# A minibinder against an Ensifer monooxygenase

An arginine projects from a helix in the middle of this site on the antibiotic biosynthesis monooxygenase from Ensifer, with a lysine one turn away and hydrophobic side chains nearby. The starting design, a 94-residue minibinder, laid its second helix across it.

Target sequence: MTAYNCVRFRVRPGQEERFEQLFRSAGRDFEGLRKMALSKSADGSYFSIAEWESLEAIAAARPMMKANLDTFRDTLLELSQDLGVTDPISGEAIFEMAR

Starting binder sequence: MPSRRTRRLRREALALAEAAAPLVDGEDRWDVDIIALLIARAPSTEEILRLFRKLIEFLEEVAGDPEALKNPRKRRRLRRRVRRYRAVYERAAR

The two are predicted to dock like this:
């Protein structure tokens, strides 16, 4: 079943180019990853979104995702005491449409 | 049809995930949430037991690492919760 994850970040002022470069260069040869993108919002927040073959594929990729985060962690702001530097969400698709 | 034992086991494993999620940071909460989603749709008692053990082991690591969970009150609460559910798991796995 198709699954998605989305992660919200806030980047330290002046670190945006470095964050984007490190994020782009991180290894993403994950089994079951179909597509991913990084977006920047008007308020300067970033979010990544990825489409996966399955929820199990996301679970299996988690160790490398943690390693990737460590490569750009120091460019990030803390979102809250409870969240730390990332605000992730994942789930299985309950509806899909492709054009 | 899932048995009463299977439904109870799933409920206990999901209760641990629900209790742990507010105690850990977003990075670790992601792992808790993924495991909970897998437990919710697990097709058998055996798969629920495997995932429940995986969740317990992950949370034991978090609760034992002050760098992973710096707030000592949350760490103590998590350790206490995990210990309780470890006992539930061990009884169910016999």
């Amino acid at each position: 079943m198709t699954a998605y994850n989305c992660v919200r970040f806030r980047v330290r002022p002046g670190q945006e180019e470095r964050f984007e470069q490190l994020f782009r260069s991180a290894g993403r040869d994950f089994e079951g990853l179909r597509k991913m993108a990084l977006s920047k919002s008007a308020d300067g927040s970033y979010f990544s979104i990825a489409e996966w073959e399955s929820l199990e594929a996301i679970a299996a990729a988690r160790p490398m995702m943690k390693a990737n985060l460590d490569t750009f962690r120091d460019t990030l702001l803390e979102l809250s005491q409870d969240l730390g530097v990332t605000d992730p969400i994942s789930g299985e698709a309950i509806f899909e449409m492709a054009r | 049809m899932p048995s009463r034992r299977t439904r109870r086991l799933r409920r206990e494993a999901l209760a641990l995930a629900e209790a742990a999620a507010p105690l850990v940071d977003g990075e670790d909460r992601w792992d808790v949430d993924i495991i909970a989603l897998l437990i919710a749709r697990a097709p058998s008692t055996e798969e629920i037991l495997r995932l429940f053990r995986k969740l317990i082991e992950f949370l034991e690591e978090v609760a034992g690492d002050p760098e992973a969970l710096k707030n000592p009150r949350k760490r103590r609460r998590l350790r206490r919760r995990v210990r309780r559910y470890r006992a539930v798991y061990e009884r169910a796995a016999r």

The arginine, target R62, met binder residues E27, W30, D31 and I34. One end of the binder helix reached the target loop at D82 and L83, and the other reached target L55, E56 and E92. All structures and binding changes described here were computed, and none was measured at the bench. Each design was made from the working design, meaning the best one up to that point.

## The loop contact and the face of helix 2

The first design carried G26V+F58E. Binder G26 had shared a backbone hydrogen bond with target L83, and F58, on helix 3, had only grazed target K66. What the pair did to predicted binding was weaken it severely. V26 rested against target L83 and P88 without the hydrogen bond, and E58 had no lasting contact. A side chain at position 26 may have kept the two backbones apart, although F58E could also have contributed.

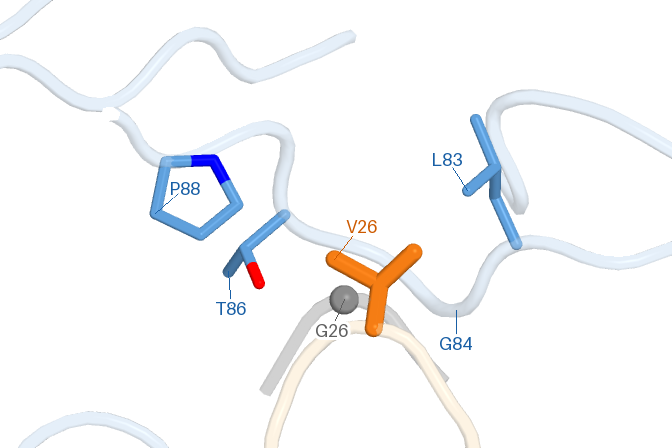
G26V beside target L83, T86 and P88, with the old residue in gray, the new one in orange and the target's residues in blue. These views use one predicted model apiece and draw its polar contacts as dashes; the text goes by what most predictions agree on, which may be fewer bonds.

D33E+L51Q changed positions on helices 2 and 3 that had no regular contact with the target. The predicted outcome was essentially no change in affinity, and the pair was not kept. Neither new side chain engaged the target. Binder G26 lost its hydrogen bond and binder K74 its salt bridge to target D82, which suggested that neither link was indispensable.

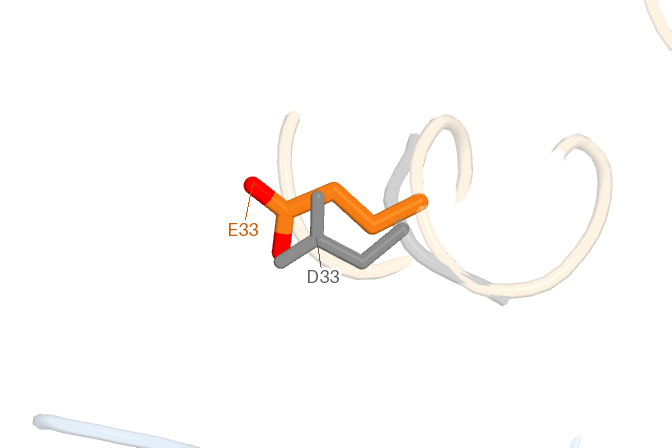
D33E on the binder, with no target residue near enough to be drawn.

In L38Q+R41H, the leucine had lain against target L55 and E56, and the arginine had formed salt bridges with target E56 and E92. Modelled engagement of the target by this variant waned. Q38 only brushed its neighbours, while H41 was left with a hydrogen bond to target E92. Loss of hydrophobic packing at position 38 was a plausible cause, but the replacements were not tested separately.

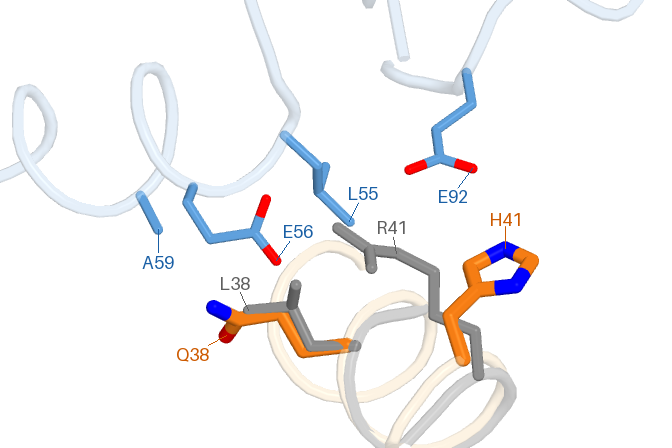
L38Q+R41H with target L55, E56, A59 and E92.

V24E+I34R replaced a loop valine that had skimmed target D82 and an isoleucine seated on target I58, A59 and R62. Compared with the working design, it produced far looser predicted binding. The binder could no longer be placed reliably, so no new contacts could be read. A long, charged arginine probably fitted poorly in the isoleucine's largely nonpolar seat, though V24E could not be cleared.

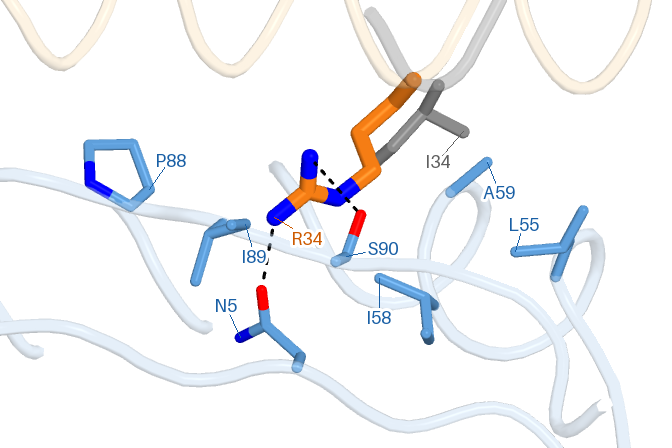
I34R among target L55, I58, A59, P88 and S90.

L38F+E90R altered the leucine next to target L55 and E56, along with a helix 4 glutamate outside the interface. Its effect was to leave predicted binding about where it was. F38 kept both contacts and added target A59, while binder R90 found no partner. Position 38 seemed to have room for a larger hydrophobic group without profiting from it.

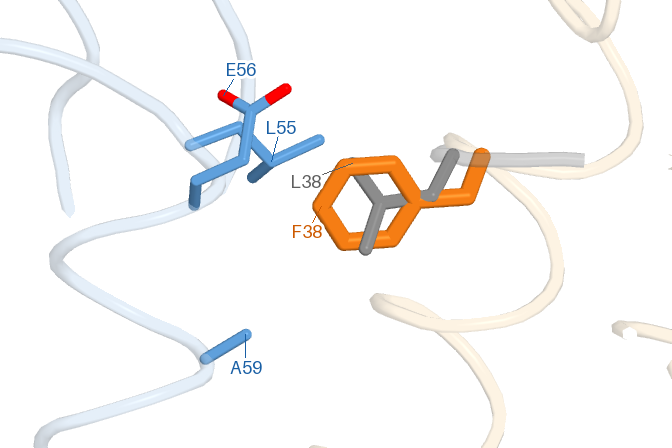
L38F against target L55, E56 and A59.

G26W+D31Q replaced the glycine bonded to the backbone of target L83 and the aspartate paired with target R62 and K66. The predicted outcome was a large loss of affinity. The binder shifted, with W26 leaning on target L83 and the backbone bond gone. Q31 touched target A59 and R62 and hydrogen-bonded to the A59 backbone, but made no salt bridges. Crowding at the loop, lost charge pairing or both could have been responsible.

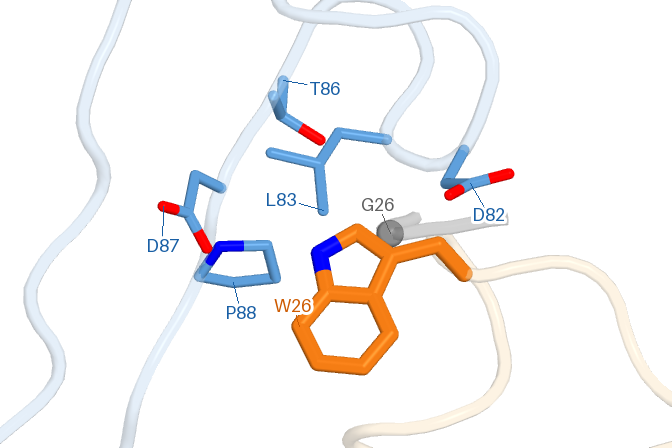
G26W near target D82, L83, T86 and P88.

L38I+R41K returned to the leucine on target L55 and E56 and the arginine between target E56 and E92. Computed engagement of the target persisted nearly unchanged, so the starting sequence remained the working design. I38 packed as leucine had, K41 kept a salt bridge only to target E92, and binder G26 gained a backbone hydrogen bond with target D82. These conservative replacements apparently preserved what this end of the helix needed.

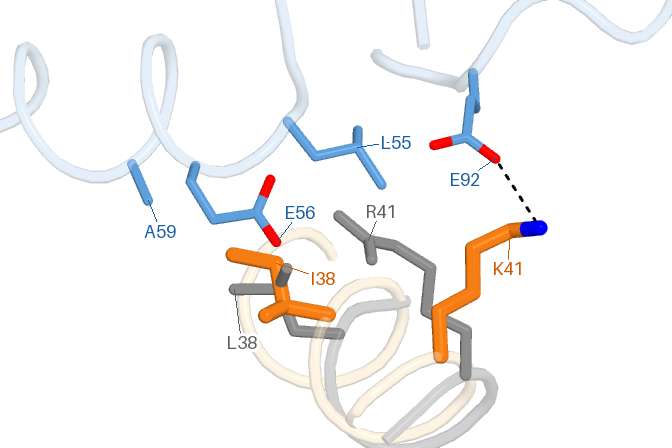
L38I+R41K facing target L55, E56, A59 and E92.

## Around target R62 and S90

The next design was E27D+L37Q. Binder E27 had hydrogen-bonded through its backbone to target R62, touched L69 and paired with R73, while lying near the like charge of target D70. Binder L37 had rested on target L55. Set against the working design, the pair produced tighter predicted binding and was carried forward.

D27 kept the backbone bond and the L69 contact, and now formed salt bridges with target R62 and K66. Q37 stayed on target L55 and added a hydrogen bond to the backbone of target S90. Binder D28 also gained a salt bridge with target K66. The shorter acid seemed better placed among the basic residues and away from D70, though either replacement could have supplied the gain.

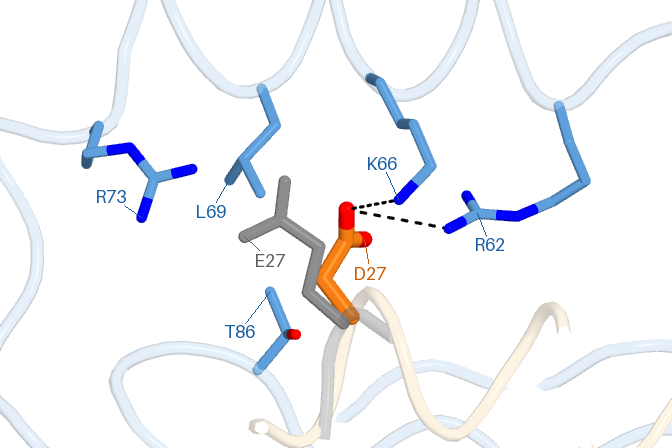
E27D with target R62, K66, L69, R73 and T86.

W30Q+L38I removed a tryptophan that had spread over target N5, V7, I58, R62, M65, P88 and S90, with a hydrogen bond to S90. It also changed the leucine on target L55 and E56. What this did to predicted binding was strengthen it, and both replacements entered the working design.

Q30 hydrogen-bonded to target R62 and lay against R62 and P88. I38 kept the leucine's partners, and binder I34 now reached target S90. Since L38I had made little difference alongside R41K, W30Q was the likelier contributor, though it was not isolated. A slimmer polar side chain may have suited the arginine's surroundings better than the ring, despite touching less of the target.

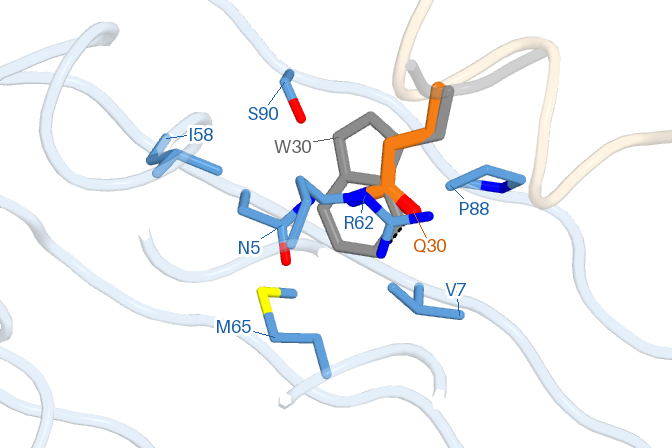
W30Q amid target N5, V7, R62, M65, P88 and S90.

Q30E+I56V put a charge on the residue beside target R62 and P88 and trimmed a helix 3 residue that had no steady partner on the target. The prediction was for no real change in affinity, and neither replacement was retained. E30 kept the packing but hydrogen-bonded to target N5 and S90 in place of R62, while V56 stayed out of contact. Glutamate, as long as glutamine, appeared to trade one polar arrangement for a comparable one.

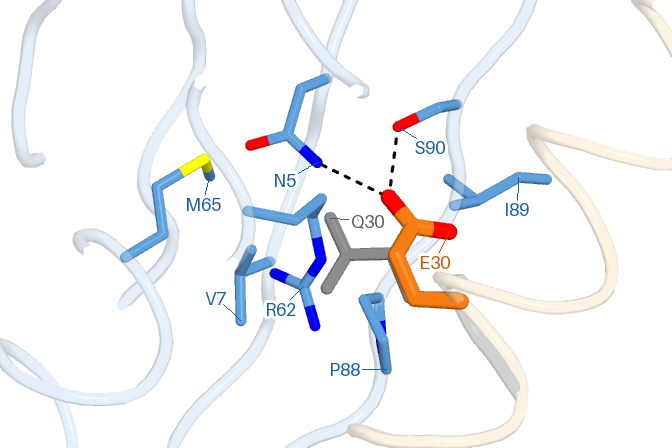
Q30E beside target N5, R62, P88 and S90.

In I34V+Q37L, the isoleucine had touched target I58, A59, R62 and S90, and the glutamine had met target L55 and the S90 backbone. Modelled engagement held about level, and the working design stood. V34 retained only target I58 and A59, and L37 only target L55, while binder F58 came against target K66. A smaller hydrophobic residue seemed adequate at position 34, and the hydrogen bond from Q37 looked dispensable.

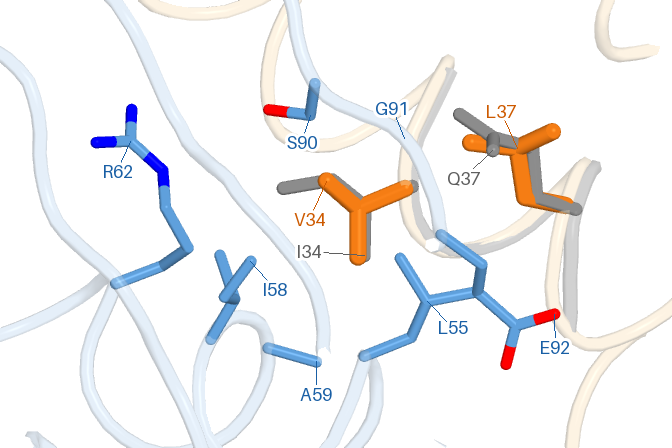
I34V+Q37L with target L55, I58, A59, R62 and S90.

Q30D+Q37Y replaced the glutamines that had hydrogen-bonded to target R62 and the S90 backbone, respectively. Relative to the working design, it produced much looser predicted binding. D30 formed a salt bridge with target R62 and hydrogen bonds with S90, and Y37 lay on target L55 and bonded to E92. Binder D27, however, lost its backbone bond to target R62 and its salt bridges to R62 and K66. The short acid at position 30 may have disrupted that network, although the bulky tyrosine could also have moved the helix.

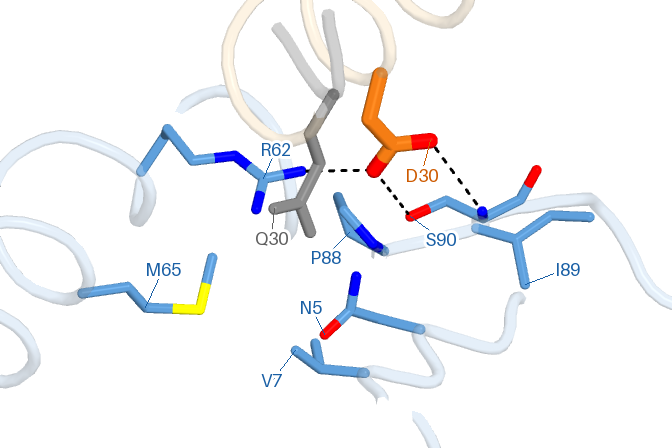
Q30D near target R62, P88, I89 and S90.

## The basic patch and the acidic edges

D27N+K74R neutralized the aspartate paired with target R62 and K66 and exchanged the helix 4 lysine paired with target D82. This left predicted binding much as it was, and the pair was not adopted. N27 hydrogen-bonded to target R62, reached T86 through its backbone and lay against K66 and L69. R74 preserved the salt bridge. At position 27, a short polar side chain seemed to matter more than charge itself.

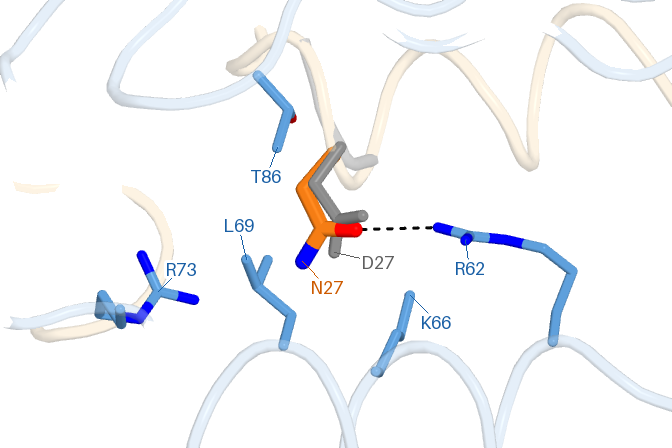
D27N among target R62, K66, L69 and T86.

Q30I+D31Q changed two partners of target R62, the hydrogen-bonding glutamine and the aspartate that had also paired with target K66. The predicted outcome was a steep fall in affinity. I30 touched only target P88, and Q31 again settled on target A59 and R62. Binder D28 switched from target K66 to R62, and binder I34 lost touch with R62. Stripping polar partners from the arginine was the likely cost, but it could not be divided between the replacements.

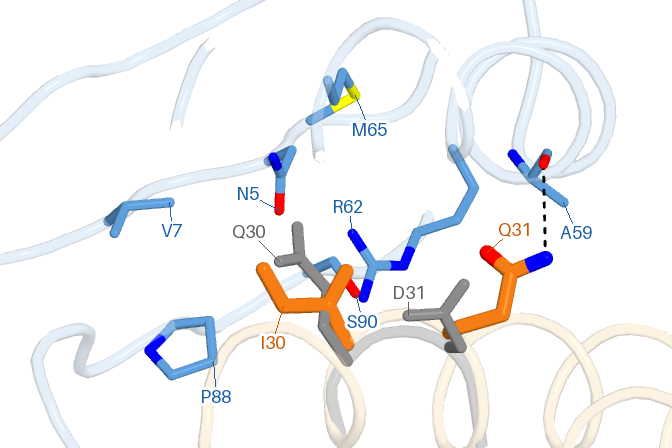
Q30I+D31Q with target A59, R62, M65 and P88.

D25H+Q30V replaced a loop aspartate in glancing contact with target D82 and L83, together with the glutamine on target R62 and P88. Computed engagement of the target waned sharply. H25 settled against the target loop, and V30 kept the glutamine's packing without its hydrogen bond. Binder D27 lost its salt bridge to target K66, and binder I34 and Q37 came away from target R62 and L55, respectively. A branched, nonpolar residue at position 30 again looked ill suited, though D25H may have shared the blame.

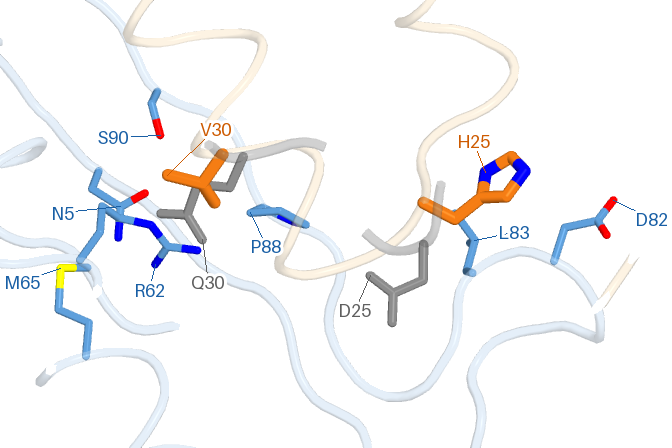
D25H+Q30V with target R62, D82, L83 and P88.

In D28N+R41D, the aspartate had formed a salt bridge with target K66 and the arginine one with target E92. Compared with the working design, the pair produced roughly equivalent predicted binding and was not kept. N28 hydrogen-bonded to target K66, which binder F58 now touched, while D41 sat near the like charge of target E92. The contacts did not explain why this charge reversal was tolerated.

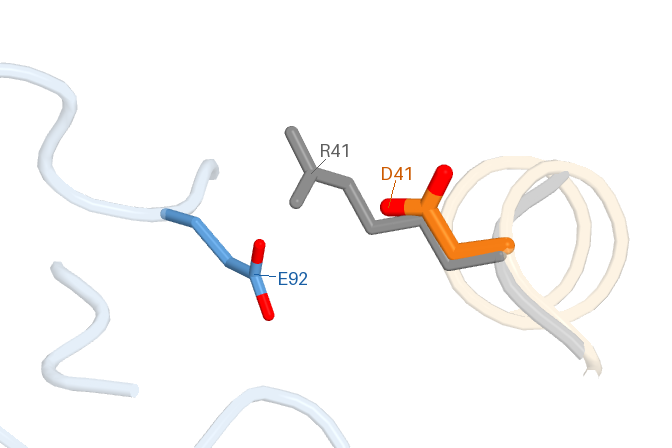
R41D opposite target E92.

D27E+R41K lengthened the acid that had engaged target R62, K66 and L69 and replaced the arginine at target E92. The effect on predicted binding was to weaken it. E27 held target R62 and L69 and bonded to T86, but lost K66. K41 formed salt bridges with target E56 and E92. Because position 41 had tolerated lysine before, the longer acid's failure to meet K66 was the more probable cause.

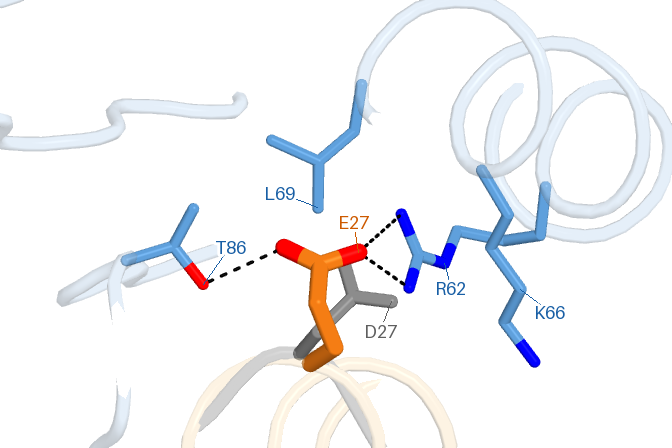
D27E beside target R62, K66, L69 and T86.

D27E+Q37L restored two starting residues, replacing the aspartate paired with target R62 and K66 and the glutamine at target L55 and S90. The predicted outcome was a loss of affinity. E27 gave up those salt bridges for one with target R73, close to the acidic D70, and L37 touched only target L55. Q37L had been tolerated alongside I34V, so the extra length at position 27 again seemed the likelier reason.

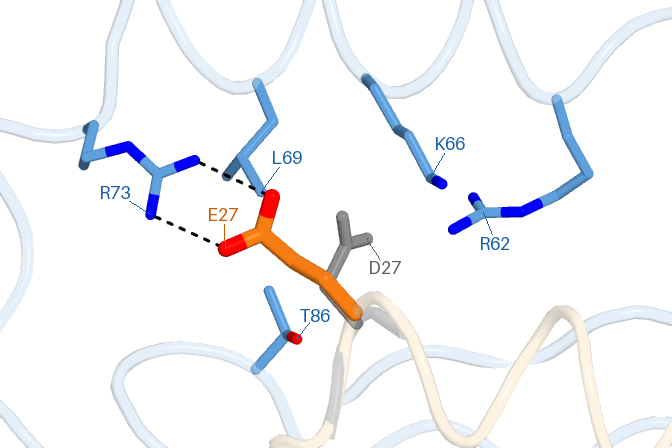
D27E with target R62, K66, L69, R73 and T86.

## The whole interface

The best design overall carried E27D+W30Q+L37Q+L38I. It was predicted to bind far better than the starting design, and its interface was modelled with confidence.

Final binder sequence: MPSRRTRRLRREALALAEAAAPLVDGDDRQDVDIIAQIIARAPSTEEILRLFRKLIEFLEEVAGDPEALKNPRKRRRLRRRVRRYRAVYERAAR

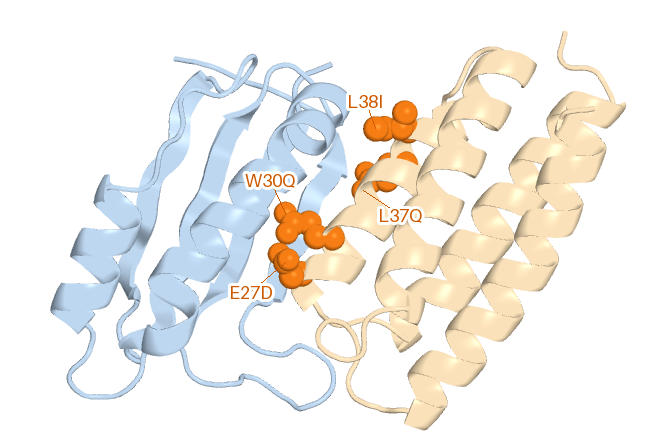
The final complex, with the target in pale blue, the binder in pale orange and the side chains that differ from the start as orange spheres.

The predictions favored a binder that surrounded target R62 and K66 with polar side chains of suitable length. On the binder, this meant aspartate or asparagine at position 27, glutamine or glutamate at 30, and aspartate at 31. Further along the helix, they favored hydrophobic cover for target L55, I58 and A59, with isoleucine or valine at binder position 34 and leucine, isoleucine or phenylalanine at 38. Glycine was preferred at 26, against the target loop. Binder positions 28, 37 and 41 were more forgiving.

Because replacements always came in pairs, the warnings remained inferences. The predictions argued against added bulk at binder position 26, the longer glutamate at 27, aspartate or a branched hydrophobic residue at 30, glutamine at 31 or 38, and arginine at 34. New contacts elsewhere did not make up for a disturbed polar network around target R62 and K66.